Scientist: The target is a carrier domain-containing protein from Streptomyces, possibly just one domain of it: MSTSATDLTSDSVRELLSDRKVFPGLPDDLGEDAELVLDSLGLVWLLHVVEERYGLVVEPTDEDIAGLTSLRRLTAYLRTEHLRTARKGGARDDA

The starting design is a 91-residue minibinder: SNPPLYMKLFIQEAKEKFPNEEFVRELDRLFAEFLKVEATGTEEAILDFMFSFVDSFVRLTKLYVSGDPELLAEFLHDAERFRDLIEALAN

Co-folded model of the target and the binder:
Amino acid sequence: MSTSATDLTSDSVRELLSDRKVFPGLPDDLGEDAELVLDSLGLVWLLHVVEERYGLVVEPTDEDIAGLTSLRRLTAYLRTEHLRTARKGGARDDA
Amino acid sequence: SNPPLYMKLFIQEAKEKFPNEEFVRELDRLFAEFLKVEATGTEEAILDFMFSFVDSFVRLTKLYVSGDPELLAEFLHDAERFRDLIEALAN
Repeated sequence: MSTSATDLTSDSVRELLSDRKVFPGLPDDLGEDAELVLDSLGLVWLLHVVEERYGLVVEPTDEDIAGLTSLRRLTAYLRTEHLRTARKGGARDDA
Repeated sequence: SNPPLYMKLFIQEAKEKFPNEEFVRELDRLFAEFLKVEATGTEEAILDFMFSFVDSFVRLTKLYVSGDPELLAEFLHDAERFRDLIEALAN
């Protein structure tokens, strides 16, 4: 079984965001299009957790980060990067 | 793990929140020094620099940001959160 971008859904990303190290005050009922303001430390913790759970290493540009303004946009970004990295063989090895 | 990205994001946010010219210049200097270490250093040297960076960040915060108590407290808390991340990376 391989890690798959289809495992990155709004629900699974919401679960990742609910980690107190990532977003300690995350609303329980955050809508997919609601404004999401993730500080830099929350973002780096999220990227660390994504790498640990999905083997996905992403390097968002400043433009990418500026676009991560909702749960929907964040989920789409992570899915796109996972697919792009997997096609280029950049995915983390889960031996 | 991606120490250069993590350093960049931490520093960028601090500069956005407190765009004082001297504070920004000091952070840019520290990031330039980090990149030199990252380019030639071992993983241990990189992590040691990141811990030292947190100490420097606390010092710069106390020096430049003390006129804004809420931001000062926020930056000190951010330094603790970043130190925790670095400890996780070292694990």

Where do they meet?

Colleague: Binder helices 1 and 4 lie against a helical stretch of the target that displays Leu41, Leu43, Val44, Trp45 and His48. Around this largely nonpolar patch are the target's Ser40 and its acidic Asp39, Glu51, Glu59 and Asp62. All structures and binding effects here are computed, and would need confirming by experiment.

Scientist: The first step pairs S1K with N2V in the binder's opening loop. Ser1 has a backbone hydrogen bond to target Glu51, and Asn2 a hydrogen bond to Glu59. Is predicted binding better afterwards, or not?

Colleague: Not. It's worse. Lys1 finds no lasting partner and Val2 only grazes target Val57. Losing those hydrogen bonds probably explains it, though the edits can't be judged separately. The start remains the running best.

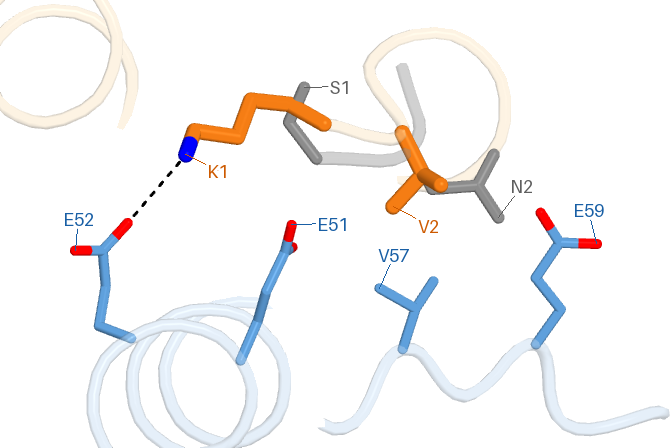
S1K and N2V near target Glu51, Val57 and Glu59, with old side chains gray, new ones orange and target residues blue. Here and below, any dashes link polar atoms that lie close in one sampled model; only those that persist from model to model count as bonds in the text.

Scientist: Next come K8Y and Q12R in helix 1. Lys8 forms a salt bridge with target Asp62, which Gln12 just brushes. Could they cost the binder some of its grip?

Colleague: No, the predicted grip tightens. Arg12 takes over the salt bridge, while Tyr8 rests against Asp62 and hydrogen-bonds to it. Engaging that carboxylate more fully seems to help, with the credit going to the pair. Both edits enter the running best.

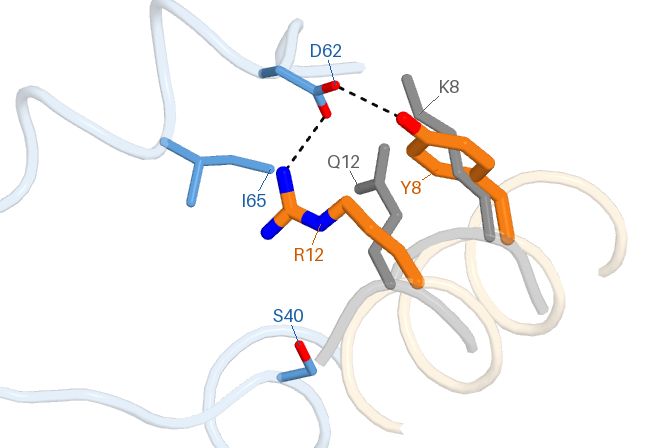
K8Y and Q12R beside target Ser40, Asp62 and Ile65.

Scientist: Glu16, further along helix 1, has no steady contact with the target. How does E16Q look for binding?

Colleague: Unremarkable, with predicted binding about unchanged. Gln16 has no partner either, so the charge is probably too distant to matter. Glu16 stays.

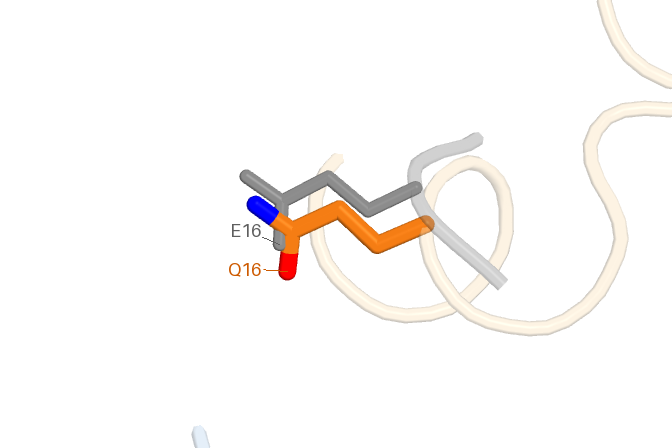
E16Q, with no target residue near enough to draw.

Scientist: Arg25 in binder helix 2 also lacks a lasting contact. Which direction does binding move with R25K?

Colleague: Nowhere; the prediction stays essentially flat. Lysine keeps the positive charge and likewise sits away from the interface. The running best is unchanged.

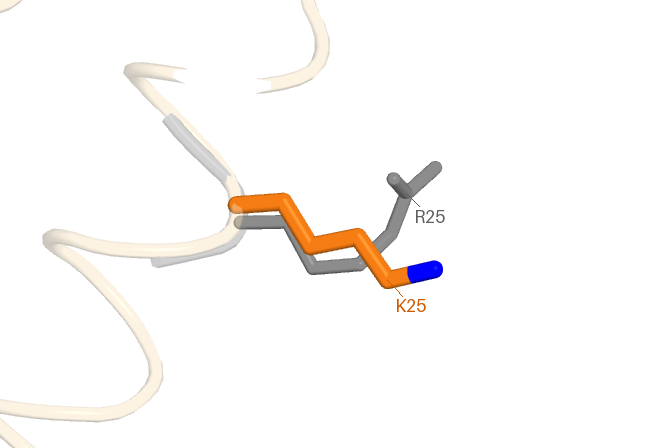
R25K, with no target residue within drawing range.

Scientist: Tyr6 in helix 1 leans on target Val44. Categorise Y6N: affinity-enhancing, affinity-reducing or affinity-neutral.

Colleague: Affinity-reducing, as modelled. Asn6 still reaches Val44, but a small polar amide is probably a poorer cover for valine than a broad aromatic ring. Tyr6 is kept.

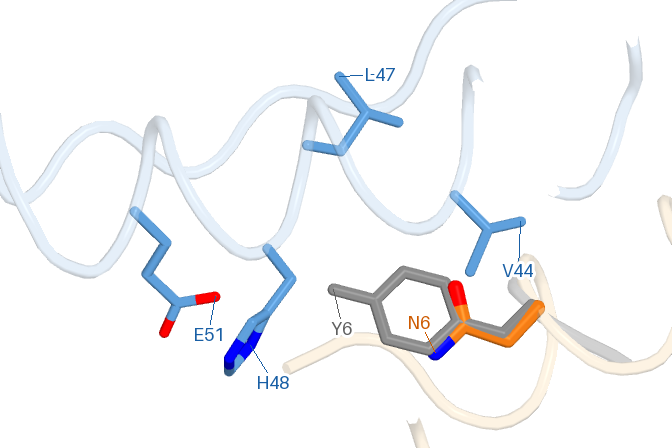
Y6N among target Val44, Leu47, His48 and Glu51.

Scientist: Leu85 in helix 4 nestles against target Val44, Trp45 and His48. Is binding better after L85Y, or not?

Colleague: Not. It's predicted to be far worse, so Leu85 stays. Tyr85 meets the same residues. Elsewhere, binder Tyr6 picks up target Leu47, and binder Leu9 loses its backbone hydrogen bond to Ser40. These contacts don't clearly explain so large a drop, though the hydroxyl may sit badly in mostly nonpolar surroundings.

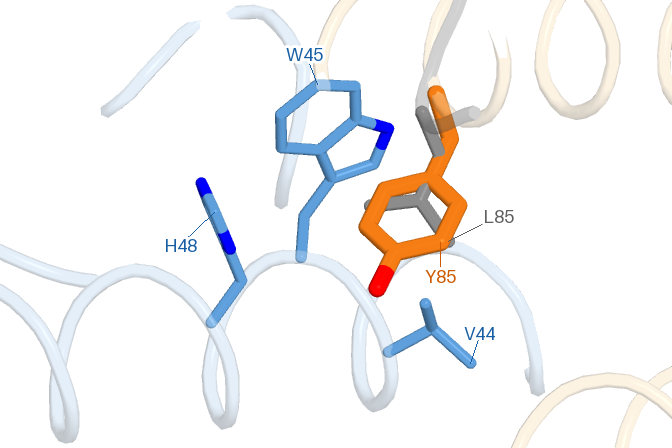
L85Y against target Val44, Trp45 and His48.

Scientist: Now N2K with L5I. Asn2 hydrogen-bonds to target Glu59, while Leu5 in helix 1 lightly touches Leu47, Val58, Glu59 and Pro60. Could this pair cost some grip?

Colleague: Yes, the modelled grip loosens greatly, and neither edit is kept. Lys2 forms a salt bridge with target Glu51, but the Glu59 bond goes, as does Ser1's bond to Glu51. Ile5 only skims Pro60, and binder Arg12 no longer lies snugly against Asp62. The new salt bridge apparently can't repay those losses.

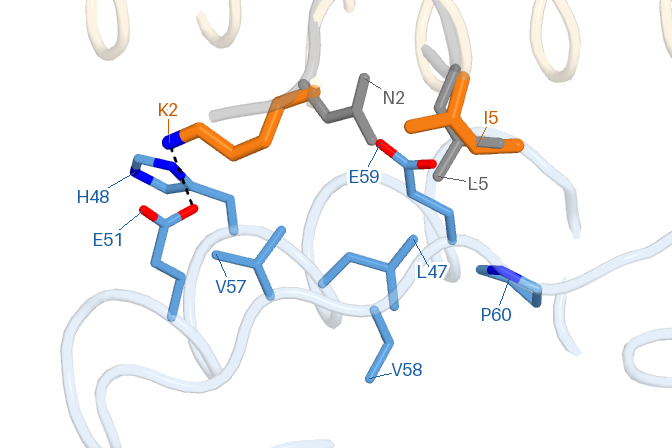
N2K and L5I near target Leu47, Glu51, Val58, Glu59 and Pro60.

Scientist: Asp78 in helix 4 rests on target Leu41, and in the starting design it is also close to Asp39. How does D78N look?

Colleague: Promising: predicted binding improves, and the edit joins the running best. Asn78 has only light contact with Asp39 and Leu41, and binder Leu9's backbone bond to Ser40 disappears. The gain therefore probably comes from removing a negative charge near an acid, with little change in side-chain size.

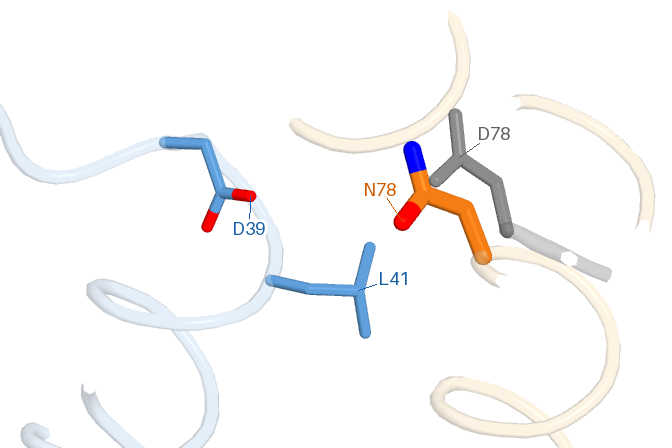
D78N beside target Asp39 and Leu41.

Scientist: Take F10R with E13K in helix 1. Phe10 covers target Leu41. Glu13 hydrogen-bonds to the side chain and backbone of Ser40, close to the like charge of Asp39. Which direction does binding move?

Colleague: Steeply downward in the prediction, and both are dropped. The binder can't be placed reliably, so there are no new contacts to read. Arginine may be a poor partner for Leu41, and lysine can't accept hydrogen bonds as glutamate does. Either edit, or both, could be responsible.

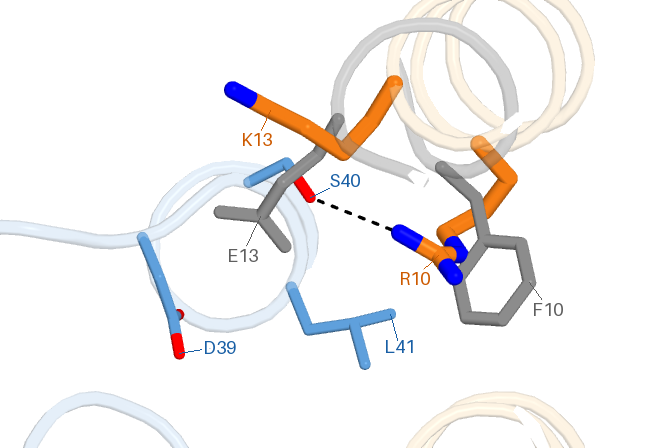
F10R and E13K by target Asp39, Ser40 and Leu41.

Scientist: Back to Tyr6, which sits on target Val44. How would you categorise Y6M?

Colleague: As affinity-reducing, by prediction, so tyrosine stays. Met6 keeps the Val44 contact. Since both a polar amide and a flexible nonpolar chain fall short, tyrosine's size or flat ring probably matters here.

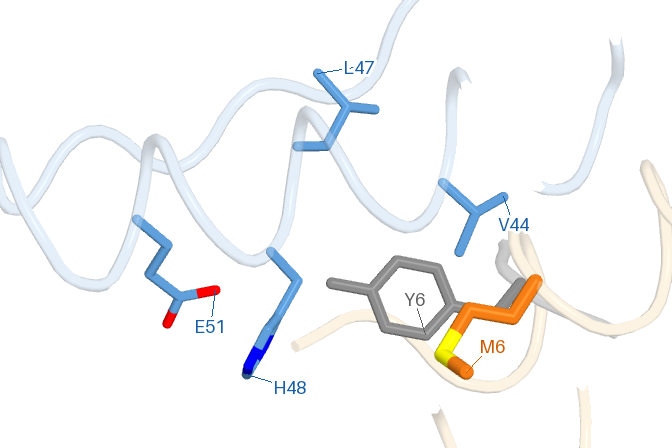
Y6M near target Val44, Leu47, His48 and Glu51.

Scientist: Phe82 in helix 4 presses on target Leu41. Is binding better after F82M, or not?

Colleague: Not better; it's predicted to be about the same. Met82 also covers Leu41, which suggests that nonpolar bulk is enough without a ring. The running best keeps Phe82.

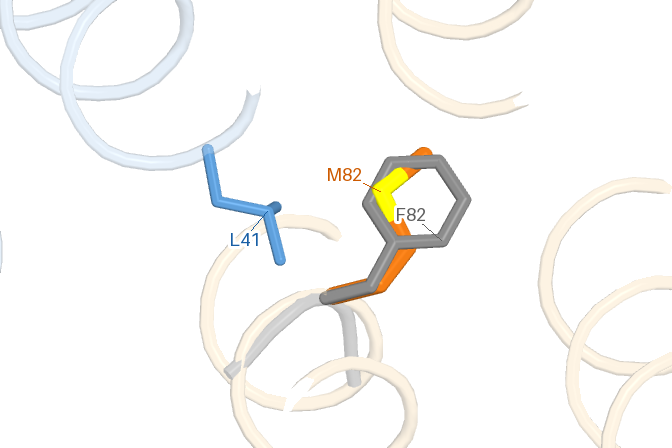
F82M next to target Leu41.

Scientist: Ala88, late in helix 4, touches target Trp45. Could A88L cost some grip?

Colleague: No, the computed grip stays much as before. Leu88 reaches His48 as well as Trp45, so there seems to be room, but the extra contact brings no clear gain. Ala88 remains.

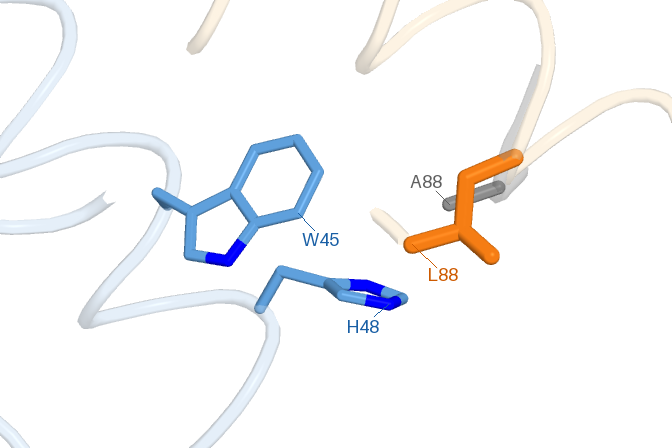
A88L alongside target Trp45 and His48.

Scientist: The next step combines L9Q in helix 1 with F82W in helix 4. Leu9 lies against target Val44, and Phe82 against Leu41. How does that look?

Colleague: Very poor; predicted binding deteriorates sharply, and no dependable bound arrangement emerges. Glutamine may put a polar group on the nonpolar patch, and tryptophan may be too bulky, but the blame can't be divided. Neither is carried forward.

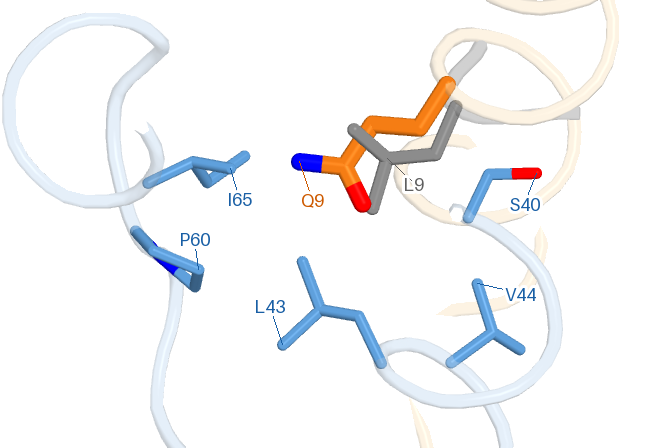
L9Q, laid onto the earlier design's pose, near target Ser40, Leu43, Val44, Pro60 and Ile65.

Scientist: Return to binder Leu85, against target Val44, Trp45 and His48. Which direction does binding move with L85F?

Colleague: Upward, in the prediction, and Phe85 enters the running best. It has the same partners as leucine, but its ring plausibly fills the space beside Trp45 and His48 better. Tyrosine differs only by a hydroxyl, which points to that group as its problem, although it was tried before D78N was in place.

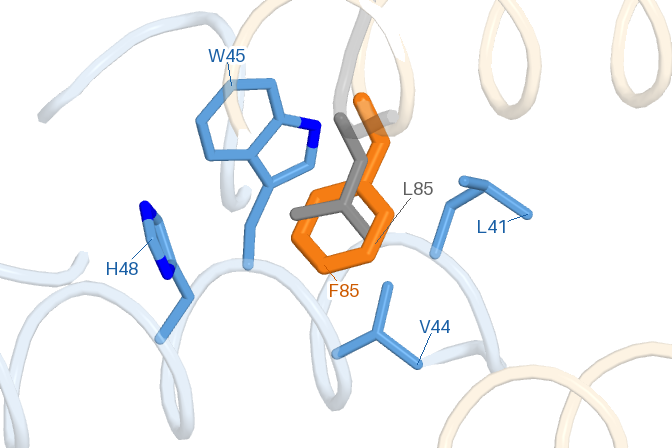
L85F among target Leu41, Val44, Trp45 and His48.

Scientist: With Phe85 now resting on those same target residues, categorise F85E.

Colleague: Strongly affinity-reducing, as computed, so Phe85 stays. Glu85 keeps the same neighbours and adds a hydrogen bond to His48, while binder Asn78 settles onto Leu41. Those gains probably can't cover the cost of taking a charge out of water and setting it against Val44 and Trp45.

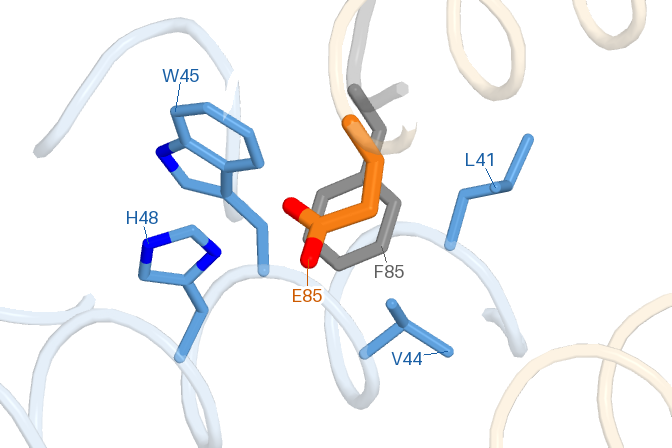
F85E facing target Leu41, Val44, Trp45 and His48.

Scientist: Binder Arg12 lies against target Asp62 and forms a salt bridge with it. Is binding better after R12K, or not?

Colleague: Not better; roughly unchanged in the prediction. Lys12 only brushes Asp62, so the salt bridge itself seems dispensable, perhaps because Tyr8 and a nearby positive charge suffice. Arg12 is retained.

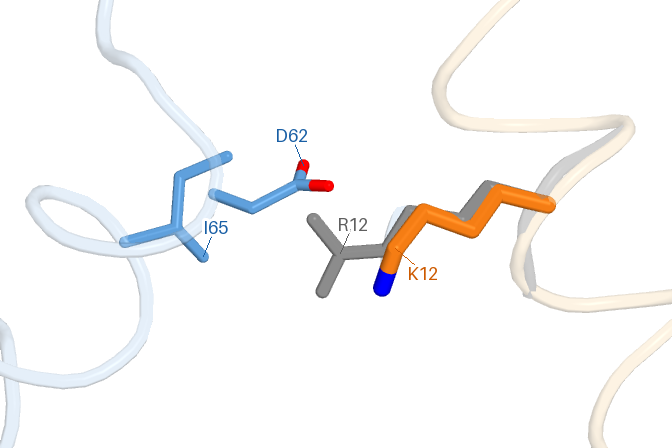
R12K near target Asp62 and Ile65.

Scientist: Asp84 in helix 4 has only a faint contact with target Trp45. Could D84G cost some grip?

Colleague: No, the modelled grip holds about steady. Gly84 is just as marginal to Trp45, so this side chain seems to contribute little. Glycine also tends to destabilise helices. Asp84 stays.

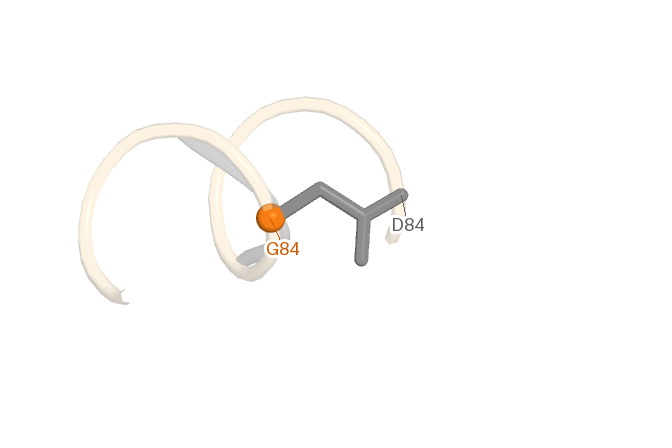
D84G, with no target residue close enough to be shown.

Scientist: Consider L5M with L9G in helix 1. Leu5 grazes target Leu47, Val58, Glu59 and Pro60, and Leu9 sits against Leu43 and Val44. How does the pair look?

Colleague: Very poor; predicted binding falls a long way, and both are discarded. Met5 skims Val44, Leu47 and Pro60, and Gly9 only grazes Ser40. Binder Ser1, Asn2 and Tyr8 lose their hydrogen bonds to the target, although Glu13 gains contact with Asp39 and Asn78 with Leu41. Removing Leu9's side chain probably leaves a gap and unsettles the helix, but L5M may contribute too.

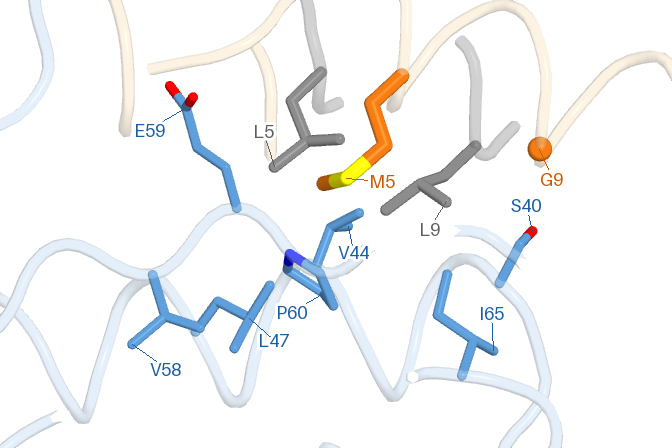
L5M and L9G near target Ser40, Val44, Leu47, Pro60 and Ile65.

Scientist: Which design is best overall?

Colleague: The one carrying K8Y, Q12R, D78N and L85F. It is predicted to bind far better than the start, with a confidently modelled interface: SNPPLYMYLFIREAKEKFPNEEFVRELDRLFAEFLKVEATGTEEAILDFMFSFVDSFVRLTKLYVSGDPELLAEFLHNAERFRDFIEALAN

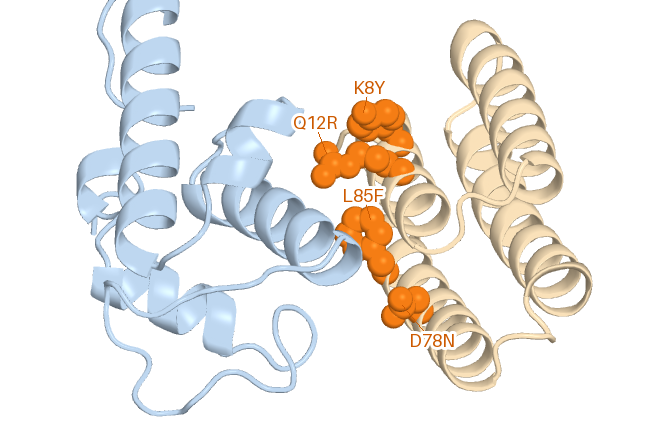
The final complex, with the target pale blue, the binder pale orange and side chains that differ from the start as orange spheres.

Scientist: So what does this target want from a binder?

Colleague: The predictions favor a nonpolar centre. Phenylalanine at binder position 85 does best against target Val44, Trp45 and His48, and tyrosine at 6 does best on Val44. Target Leu41 is covered by Phe10 and by position 82, where phenylalanine or methionine serves. Leu9, against Leu43 and Val44, and Phe10 both look worth keeping, though each was changed only in paired edits.

At the acidic rim, they favor Tyr8 together with arginine or lysine at 12 near target Asp62, and neutral asparagine at 78 near Asp39. The best design also keeps binder Arg81's salt bridge to Asp39, and the hydrogen bonds from Ser1 to Glu51, Asn2 to Glu59 and Glu13 to Ser40. The edits tried at 16, 25, 84 and 88 make little difference.

They argue against a hydroxyl or a negative charge at 85, against smaller side chains at 6, and against adding positive charge at the expense of existing contacts just because the target is acidic.